# Substitutions in a minibinder against a Methanoregula response regulator

The target was a response regulator from Methanoregula, possibly a single domain of it.

Target sequence: MEDSMISALVVDPDPAMGSYISDICEKTGSFKVHTAESGEAALVWLFTNDVDVIVSGSRMPEMTGVELLRSLREQNLQIPFIFFTEEDSSALKNEAYINDAYGFITRRGTEKKPFLDLMRLMYWAAGYNDRMD

Starting minibinder sequence: MTEEQREKFQRVMRNLIAMVAELERQNGMSDQLRDNMALRTEHLLLKYLPDDSEVWAVFREIRAAADNGESPAVFREPLERLRELGKSR

Computed backbone of the complex, before any changes:
Amino acid sequence: MEDSMISALVVDPDPAMGSYISDICEKTGSFKVHTAESGEAALVWLFTNDVDVIVSGSRMPEMTGVELLRSLREQNLQIPFIFFTEEDSSALKNEAYINDAYGFITRRGTEKKPFLDLMRLMYWAAGYNDRMD
Amino acid sequence: MTEEQREKFQRVMRNLIAMVAELERQNGMSDQLRDNMALRTEHLLLKYLPDDSEVWAVFREIRAAADNGESPAVFREPLERLRELGKSR
């Protein structure tokens, strides 16, 4: 059962947003989601846990999403990392990809389209594109 | 080619093939999702295959067709070329 689902870590300083993303993803039946409220909490959890994909905000207190991504790559953790943020900046997008982000989705509140785009990227990041061929 | 170089090549090709297969399959892919796939593939190409003119040429052809909103059917032939290219190296 567990092996057929995509496991994801959602990092967002707003617990309501983390829960909202988790609920939308899990409602599809394809995802198992753990949430973390900070980059530091995410790093602690990843010390003993694996996931197929990470979804993170960009503006977070103490440790930004880019700083989290860099920390993971410095530890040779190659887990696909997707930014999901209201921040819409070309400079930030470029910085994300230079640091080996898998994707960058700009959201506007809880508008549904970006959440569908996010889940599509999560699906692809976990390697499930191979099942569609 | 070293084993490391082969792994880098295969990583780029897997992502590029996935991008093209999705473009061929999906009608109405959002602009944001298409841009994500293209930007990620471009950064992988820059990082791992900066001088592979053959792969770059196919990527640019696909990117131009996608940006012009061409029908999904136009991606079938480039996809086949990519699969053959991945096997030949």

All structures and binding outcomes described here were predicted, and none was measured.

## Step 1: R40→Q

Binder R40, on helix 2, lay against target Y97 and Y102. Its substitution by glutamine was disfavored by the calculation. In a shifted pose, Q40 hydrogen-bonded to the Y102 backbone but no longer reached Y97, while binder A18 replaced L33 against target W124. The longer arginine probably spanned the tyrosines better.

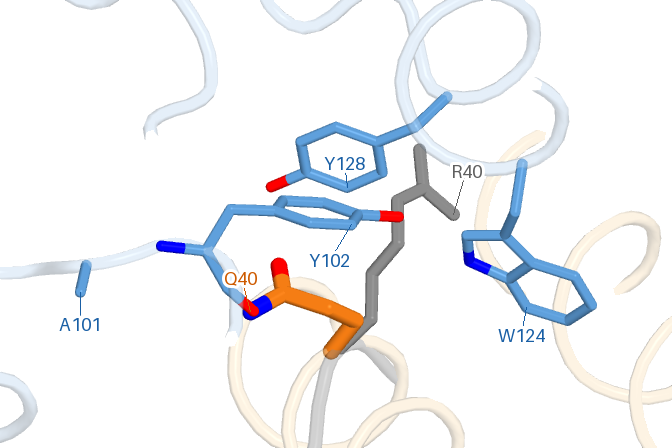
R40→Q near target Y102, W124 and Y128, with the earlier binder overlaid on the new pose, the old side chain gray, the new one orange and target residues blue. Dashes in these pictures mark polar contacts in a single prediction; the text counts only contacts that most of the models share.

## Step 2: E22→Q/H43→F

Binder E22, on helix 1, formed a salt bridge with target R120 and touched W124, while H43, on helix 2, rested on target Y97. The pair of substitutions was predicted to stabilize the complex, and the variant became the parent sequence for the next step.

Q22 kept W124 but lost the salt bridge, F43 covered target N94, Y97 and I98, and binder R40 gained a salt bridge to target D100. Broader hydrophobic packing by phenylalanine was a plausible contributor, although neither substitution was tested alone.

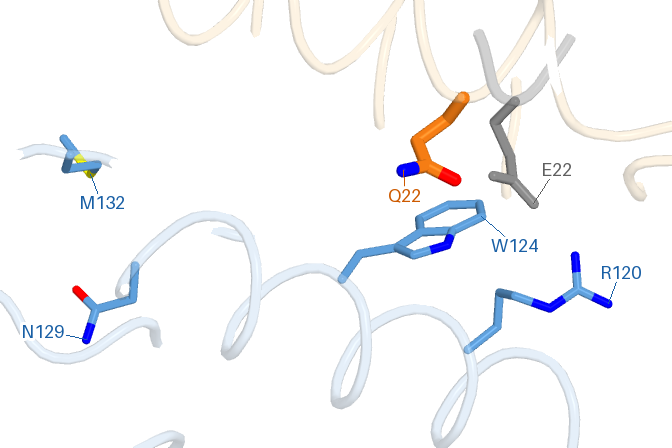
E22→Q with target R120, W124, N129 and M132.

## Step 3: L33→F

On helix 2, binder L33 sat among target D117, R120, L121 and W124. Phenylalanine here was strongly disfavored by the calculation. The variant could not be placed reliably on the target, suggesting that the site suited leucine better than a larger, rigid ring.

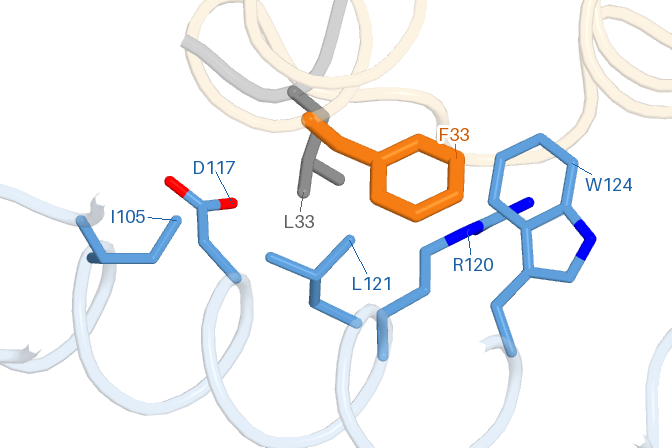
L33→F among target D117, R120, L121 and W124.

## Step 4: Q32→R/R40→A

Binder Q32, on helix 2, touched target I105 and hydrogen-bonded to the T106 backbone. Binder R40 engaged target Y97, D100, Y102 and the A101 backbone. Replacing both was predicted to destabilize the complex severely, and no dependable binding mode emerged. Alanine could not have matched the reach or charge of R40, but its effect was not separable from that of R32.

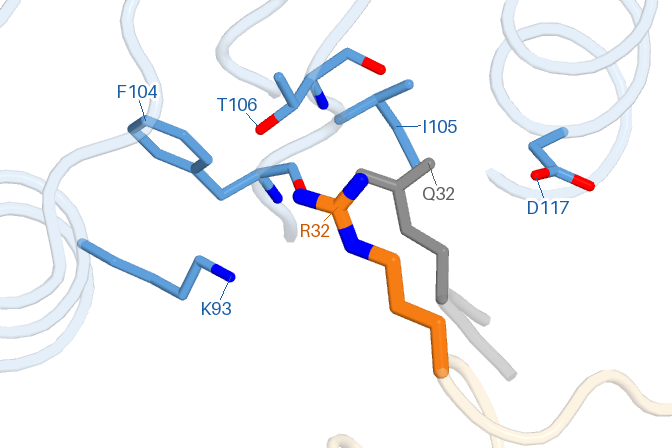
Q32→R, overlaid on the earlier design's pose, near target I105, T106 and D117.

## Step 5: S30→L/F43→R

The binder's loop residue S30 hydrogen-bonded to target D117, and its F43 covered target N94, Y97 and I98. The calculation strongly disfavored the double substitution and left the binder's placement uncertain. Loss of the serine hydroxyl, a charge on a largely nonpolar patch, or both may have been responsible.

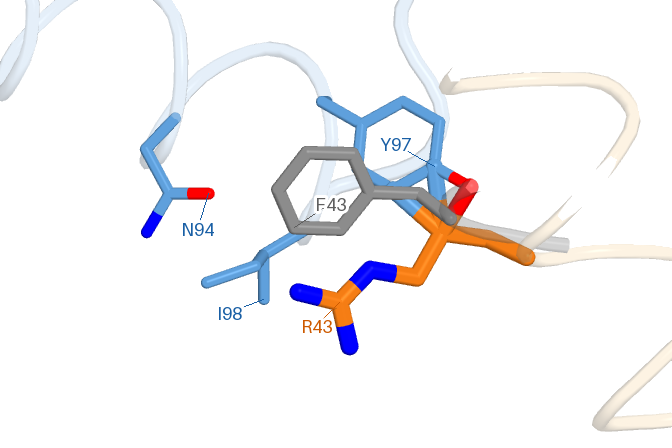
F43→R beside target N94, Y97 and I98.

## Step 6: R11→Y/Q22→H/K47→E

In the parent sequence, Q22 leaned on target W124, whereas R11 on helix 1 and K47 on helix 2 had no persistent partner. Together the substitutions were predicted to destabilize the complex.

H22 retained W124, Y11 only grazed target D100, and E47 stayed free. Binder R40 lost its salt bridge to D100 and its hydrogen bond to the target A101 backbone, so the cost may have been indirect.

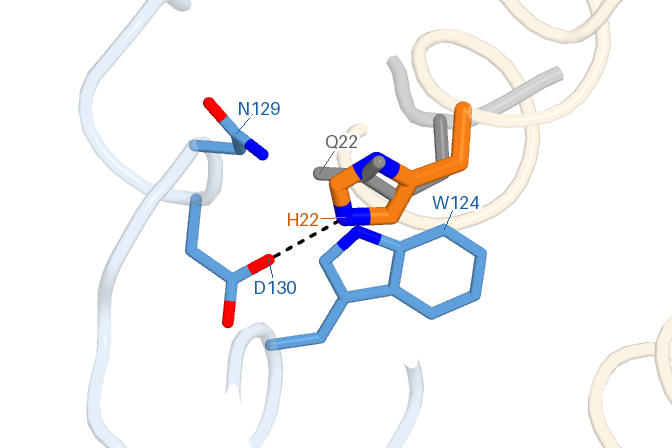
Q22→H with target W124, N129 and D130.

## Step 7: F43→I

This step changed only binder F43, which lay across target N94, Y97 and I98. Isoleucine was heavily disfavored by the calculation and gave no trustworthy pose. Hydrophobicity alone therefore seemed insufficient, and the patch probably preferred the reach and flat face of a ring to a β-branched side chain.

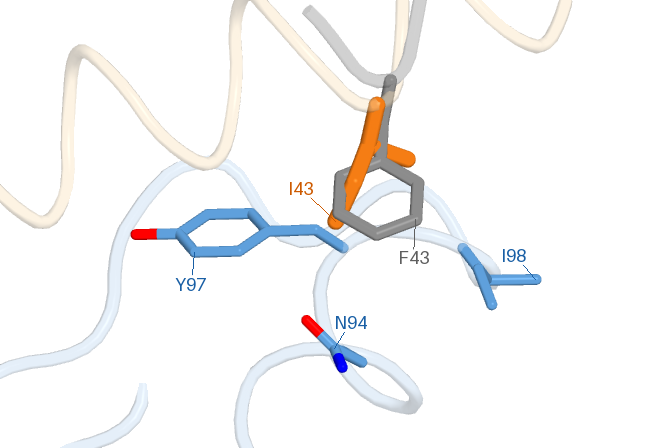
F43→I beside target N94, Y97 and I98.

## Step 8: N36→D/L39→I/R40→A

Along binder helix 2, N36 hydrogen-bonded to target Y97 and the F104 backbone, L39 touched target K93 and Y97, and R40 engaged target Y97 and D100 through Y102. The triple substitution was predicted to destabilize the complex greatly. No reliable arrangement was found, and the cause could not be assigned. Aspartate lacks the amide hydrogen-bond donor of asparagine and alanine lacks the guanidinium of arginine, so the polar network may have collapsed.

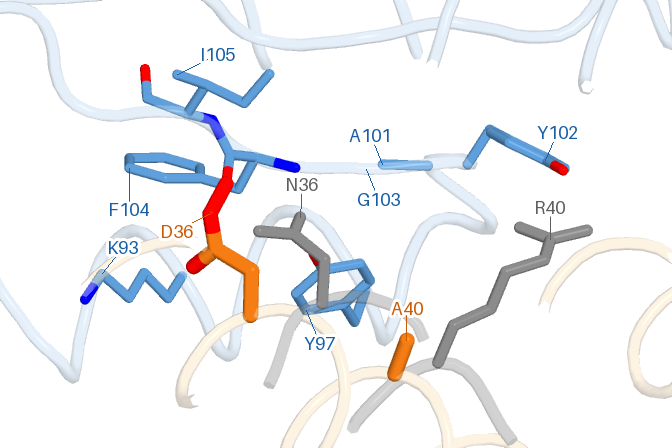
N36→D and R40→A near target Y97, A101, Y102 and F104.

## Step 9: S71→P

S71 lay in a binder loop and made no lasting contact with the target. Proline was strongly favored by the calculation and entered the parent sequence.

P71 also stayed off the target, but the pose shifted. Binder N15 and R40 gained hydrogen bonds to target Y102, and binder M19 met target W124. Binder N36 no longer rested against target F104, M37 left W124, and R40 lost its salt bridge to target D100. Proline may have stiffened the loop, although no contact of its own explained the gain.

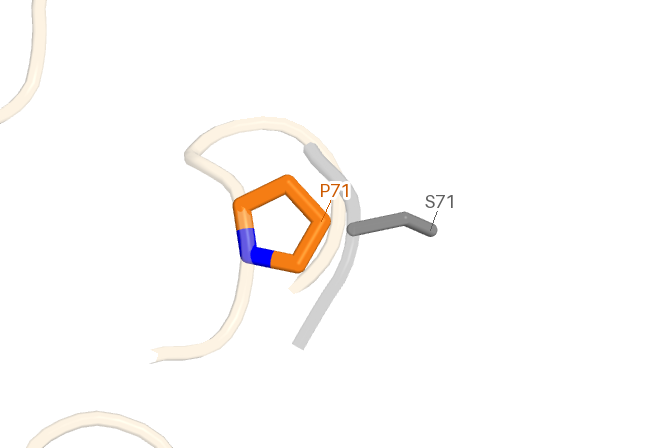
S71→P, with the earlier binder overlaid on the new pose and no target residue near enough to draw.

## Step 10: Q22→D

Binder Q22 still rested against target W124. Aspartate was predicted to stabilize the complex and was carried forward. D22 preserved that packing and added a hydrogen bond to W124, probably because the short carboxylate was well placed to accept one.

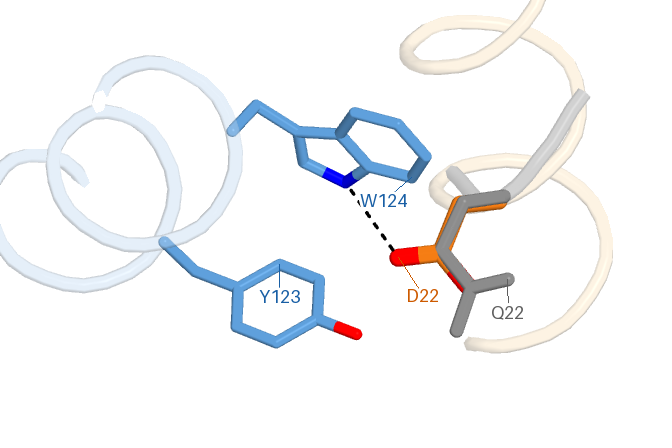
Q22→D with target Y123 and W124.

## Step 11: M19→Q

Binder M19, on helix 1, touched target W124. Glutamine left predicted stability essentially unchanged, and the parent sequence was retained. Q19 kept W124 and hydrogen-bonded to target Y102, while binder N15 lost its hold on Y102. Binder A18 replaced V12 at target Y128, and binder L23 and L33 reached W124. These gains and losses apparently cancelled.

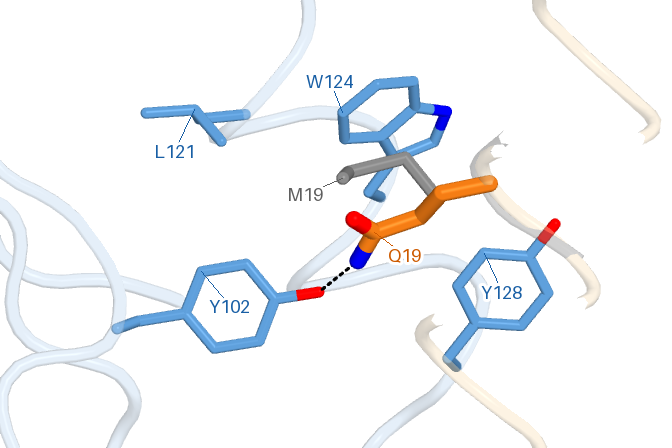
M19→Q among target Y102, W124 and Y128.

## Step 12: A18→V/F43→D

Binder A18, on helix 1, contacted target W124, and binder F43 covered target N94, Y97 and I98. This combination was strongly disfavored by the calculation. V18 kept W124, but D43 found no stable partner, the pose moved, and binder V12 and N15 lost target Y128 and Y102, respectively. Removing the ring was the likelier cause given step 7, although valine may have contributed.

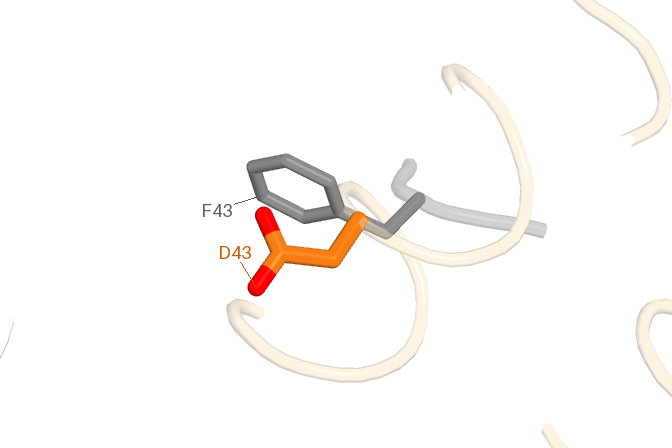
F43→D, with the earlier binder overlaid on the new pose and no target residue near enough to draw.

## Step 13: L33→Y

In this parent sequence, L33 nestled against target D117, R120 and L121. Tyrosine was predicted to destabilize the complex sharply, leaving no credible docked arrangement. As with phenylalanine, an aromatic ring was probably a poor fit, and the added hydroxyl offered no rescue.

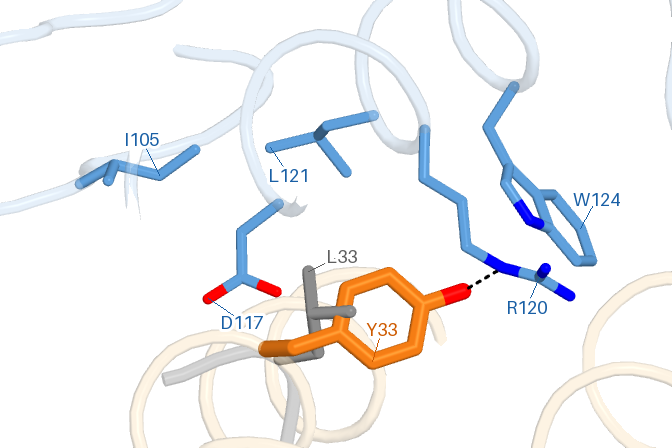
L33→Y among target D117, R120, L121 and W124.

## Step 14: M19→Q/A21→K/P78→K

Binder M19 lay on target W124, while A21 on helix 1 and P78 on helix 4 had no regular target contact. The calculation favored the three substitutions together, and all joined the parent sequence.

Q19 hydrogen-bonded to target Y102 and touched W124 and Y128. Binder R11, V12 and N15 engaged target D130, with V12 leaving Y128 and N15 leaving Y102. Neither lysine held a target contact. Because M19→Q alone had been neutral, one or both lysines probably helped indirectly, perhaps through charge or helix stability.

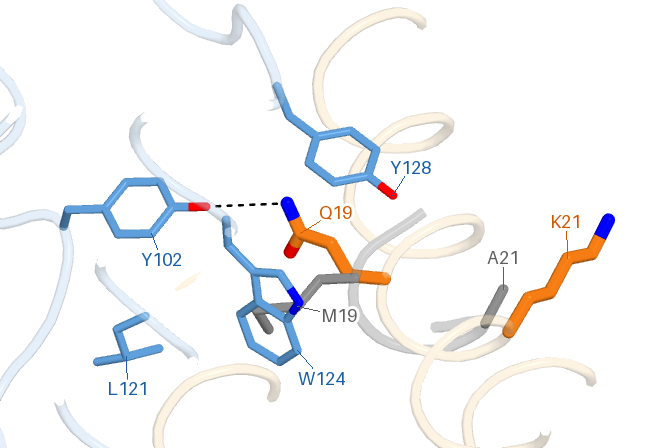
M19→Q and A21→K with target Y102, W124 and Y128.

## Step 15: L39→W

Binder L39 sat against target K93 and Y97. Tryptophan was predicted to destabilize the complex. W39 kept those contacts and added target N94, and binder Q32 gained packing against target T106. However, binder V12 lost target D130, and binder A18 and Q19 lost target Y128, suggesting that bulk on helix 2 loosened helix 1 from the target.

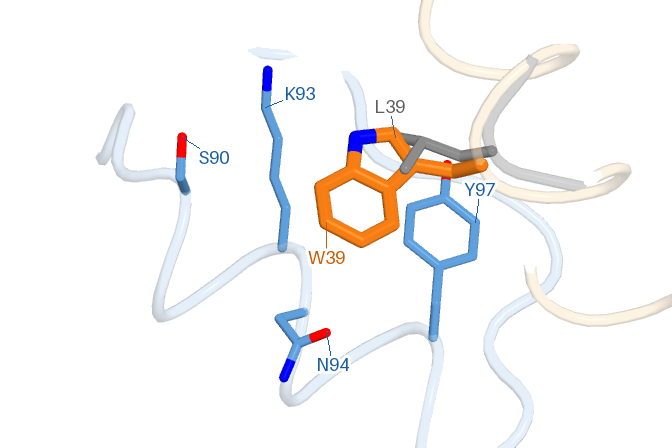
L39→W near target K93, N94 and Y97.

## Step 16: N15→I

On helix 1, binder N15 touched target Y128 and hydrogen-bonded to D130. The calculation disfavored isoleucine. I15 merely brushed target N129 and D130, while binder R11 and V12 lost D130 and A18 lost Y128. The amide's hydrogen bond, which isoleucine cannot supply, had probably helped anchor this stretch.

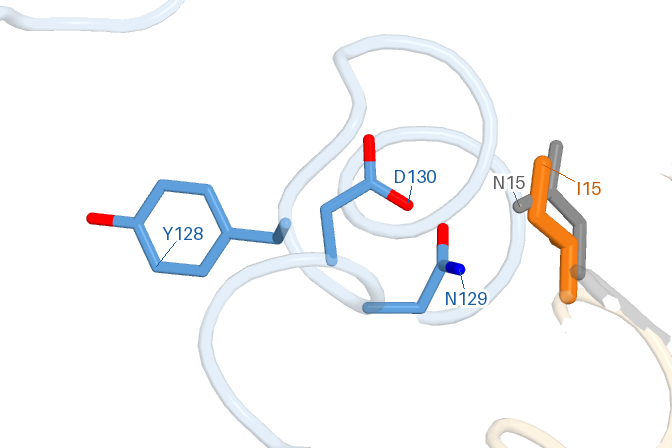
N15→I with target Y128, N129 and D130.

## Step 17: Q32→L

Binder Q32 lay on target I105 and hydrogen-bonded to the T106 backbone. Leucine was predicted to destabilize the complex. L32 kept I105 and reached target D117, which binder L33 lost, but the backbone bond disappeared. Nonpolar contact apparently did not compensate for it.

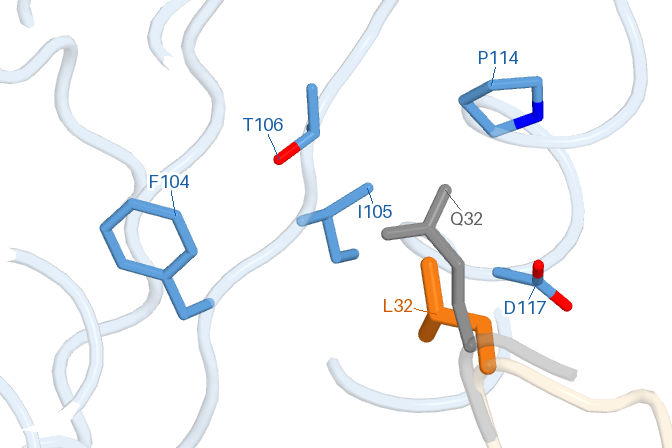
Q32→L near target I105, T106 and D117.

## Step 18: L33→F/L39→F

Binder L33 contacted target D117, R120, L121 and W124, and binder L39 contacted target K93 and Y97. Two phenylalanines were strongly disfavored by the calculation. Both kept these partners and F39 added target N94, but binder R11 and N36 lost their packing against target D130 and L121, respectively. These modest changes did not explain so large a penalty, though rings had already been disfavored separately at both positions.

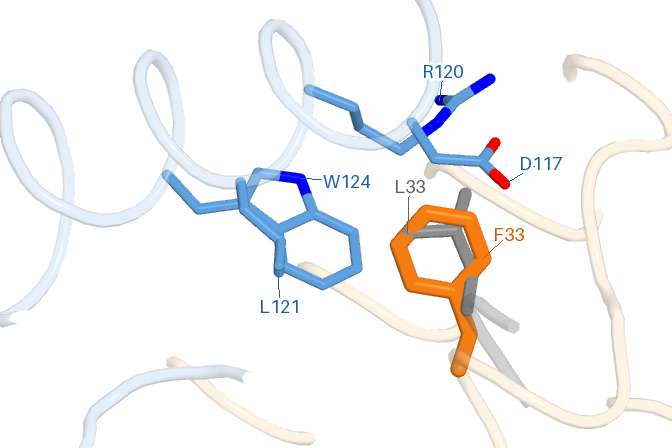
L33→F with target D117, R120, L121 and W124.

## Step 19: M37→L

Binder M37, on helix 2, rested against target W124. Leucine was neither favored nor disfavored by the calculation, so methionine stayed. L37 made the same contact, suggesting that either nonpolar side chain sufficed.

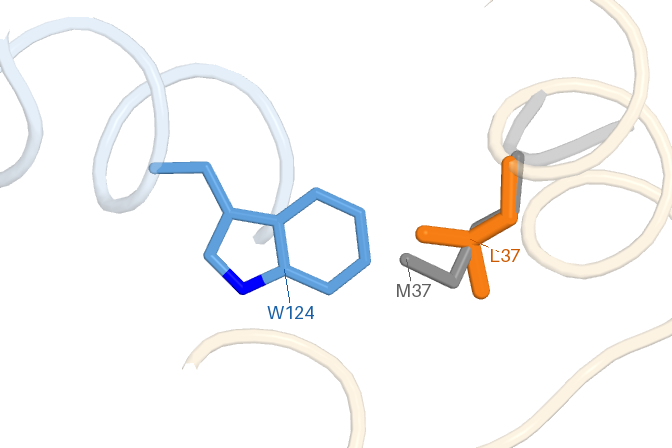
M37→L beside target W124.

## Final design: M19→Q/A21→K/E22→D/H43→F/S71→P/P78→K

The best design was the one from step 14. It had a confidently predicted interface and was strongly favored by the calculation over the starting design.

Final sequence: MTEEQREKFQRVMRNLIAQVKDLERQNGMSDQLRDNMALRTEFLLLKYLPDDSEVWAVFREIRAAADNGEPPAVFREKLERLRELGKSR

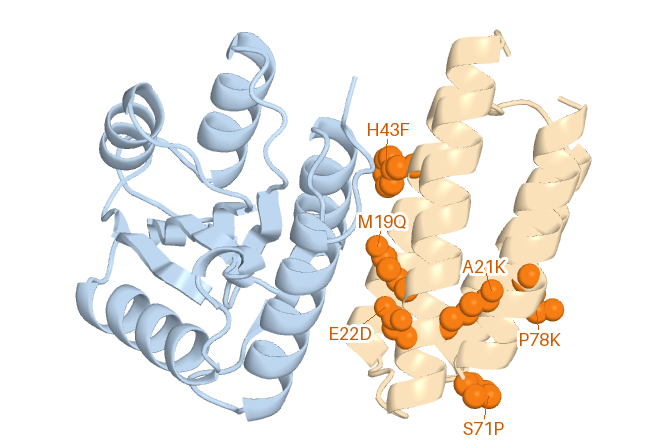
The whole final complex, with the target pale blue, the binder pale orange and side chains that differ from the start as orange spheres.

## What the predictions favored against this target

The predictions favored a binder helix 2 that combined closely fitted nonpolar side chains with polar links to the target backbone. Leucine was preferred at position 33, against target L121 and W124, and at 39, against target K93 and Y97. Phenylalanine was preferred at 43, over target Y97 and I98. Binder Q32 supplied an amide for the target T106 backbone, and R40 a long, charged side chain for target Y102 and D130. Binder S30 and N36 also formed hydrogen bonds, but neither was varied alone.

On helix 1, the favored design presented hydrogen-bonding side chains: N15 to target D130, Q19 to target Y102, and D22 to target W124 or, in the final model, Y128. Methionine served about as well at 19 in a direct comparison, as did leucine at 37. Away from the interface, proline at binder position 71 brought a large predicted gain.

The predictions argued against aromatic rings at binder positions 33 and 39, removal of the ring at 43, shortening of R40, and nonpolar replacements for the amides at 15 and 32.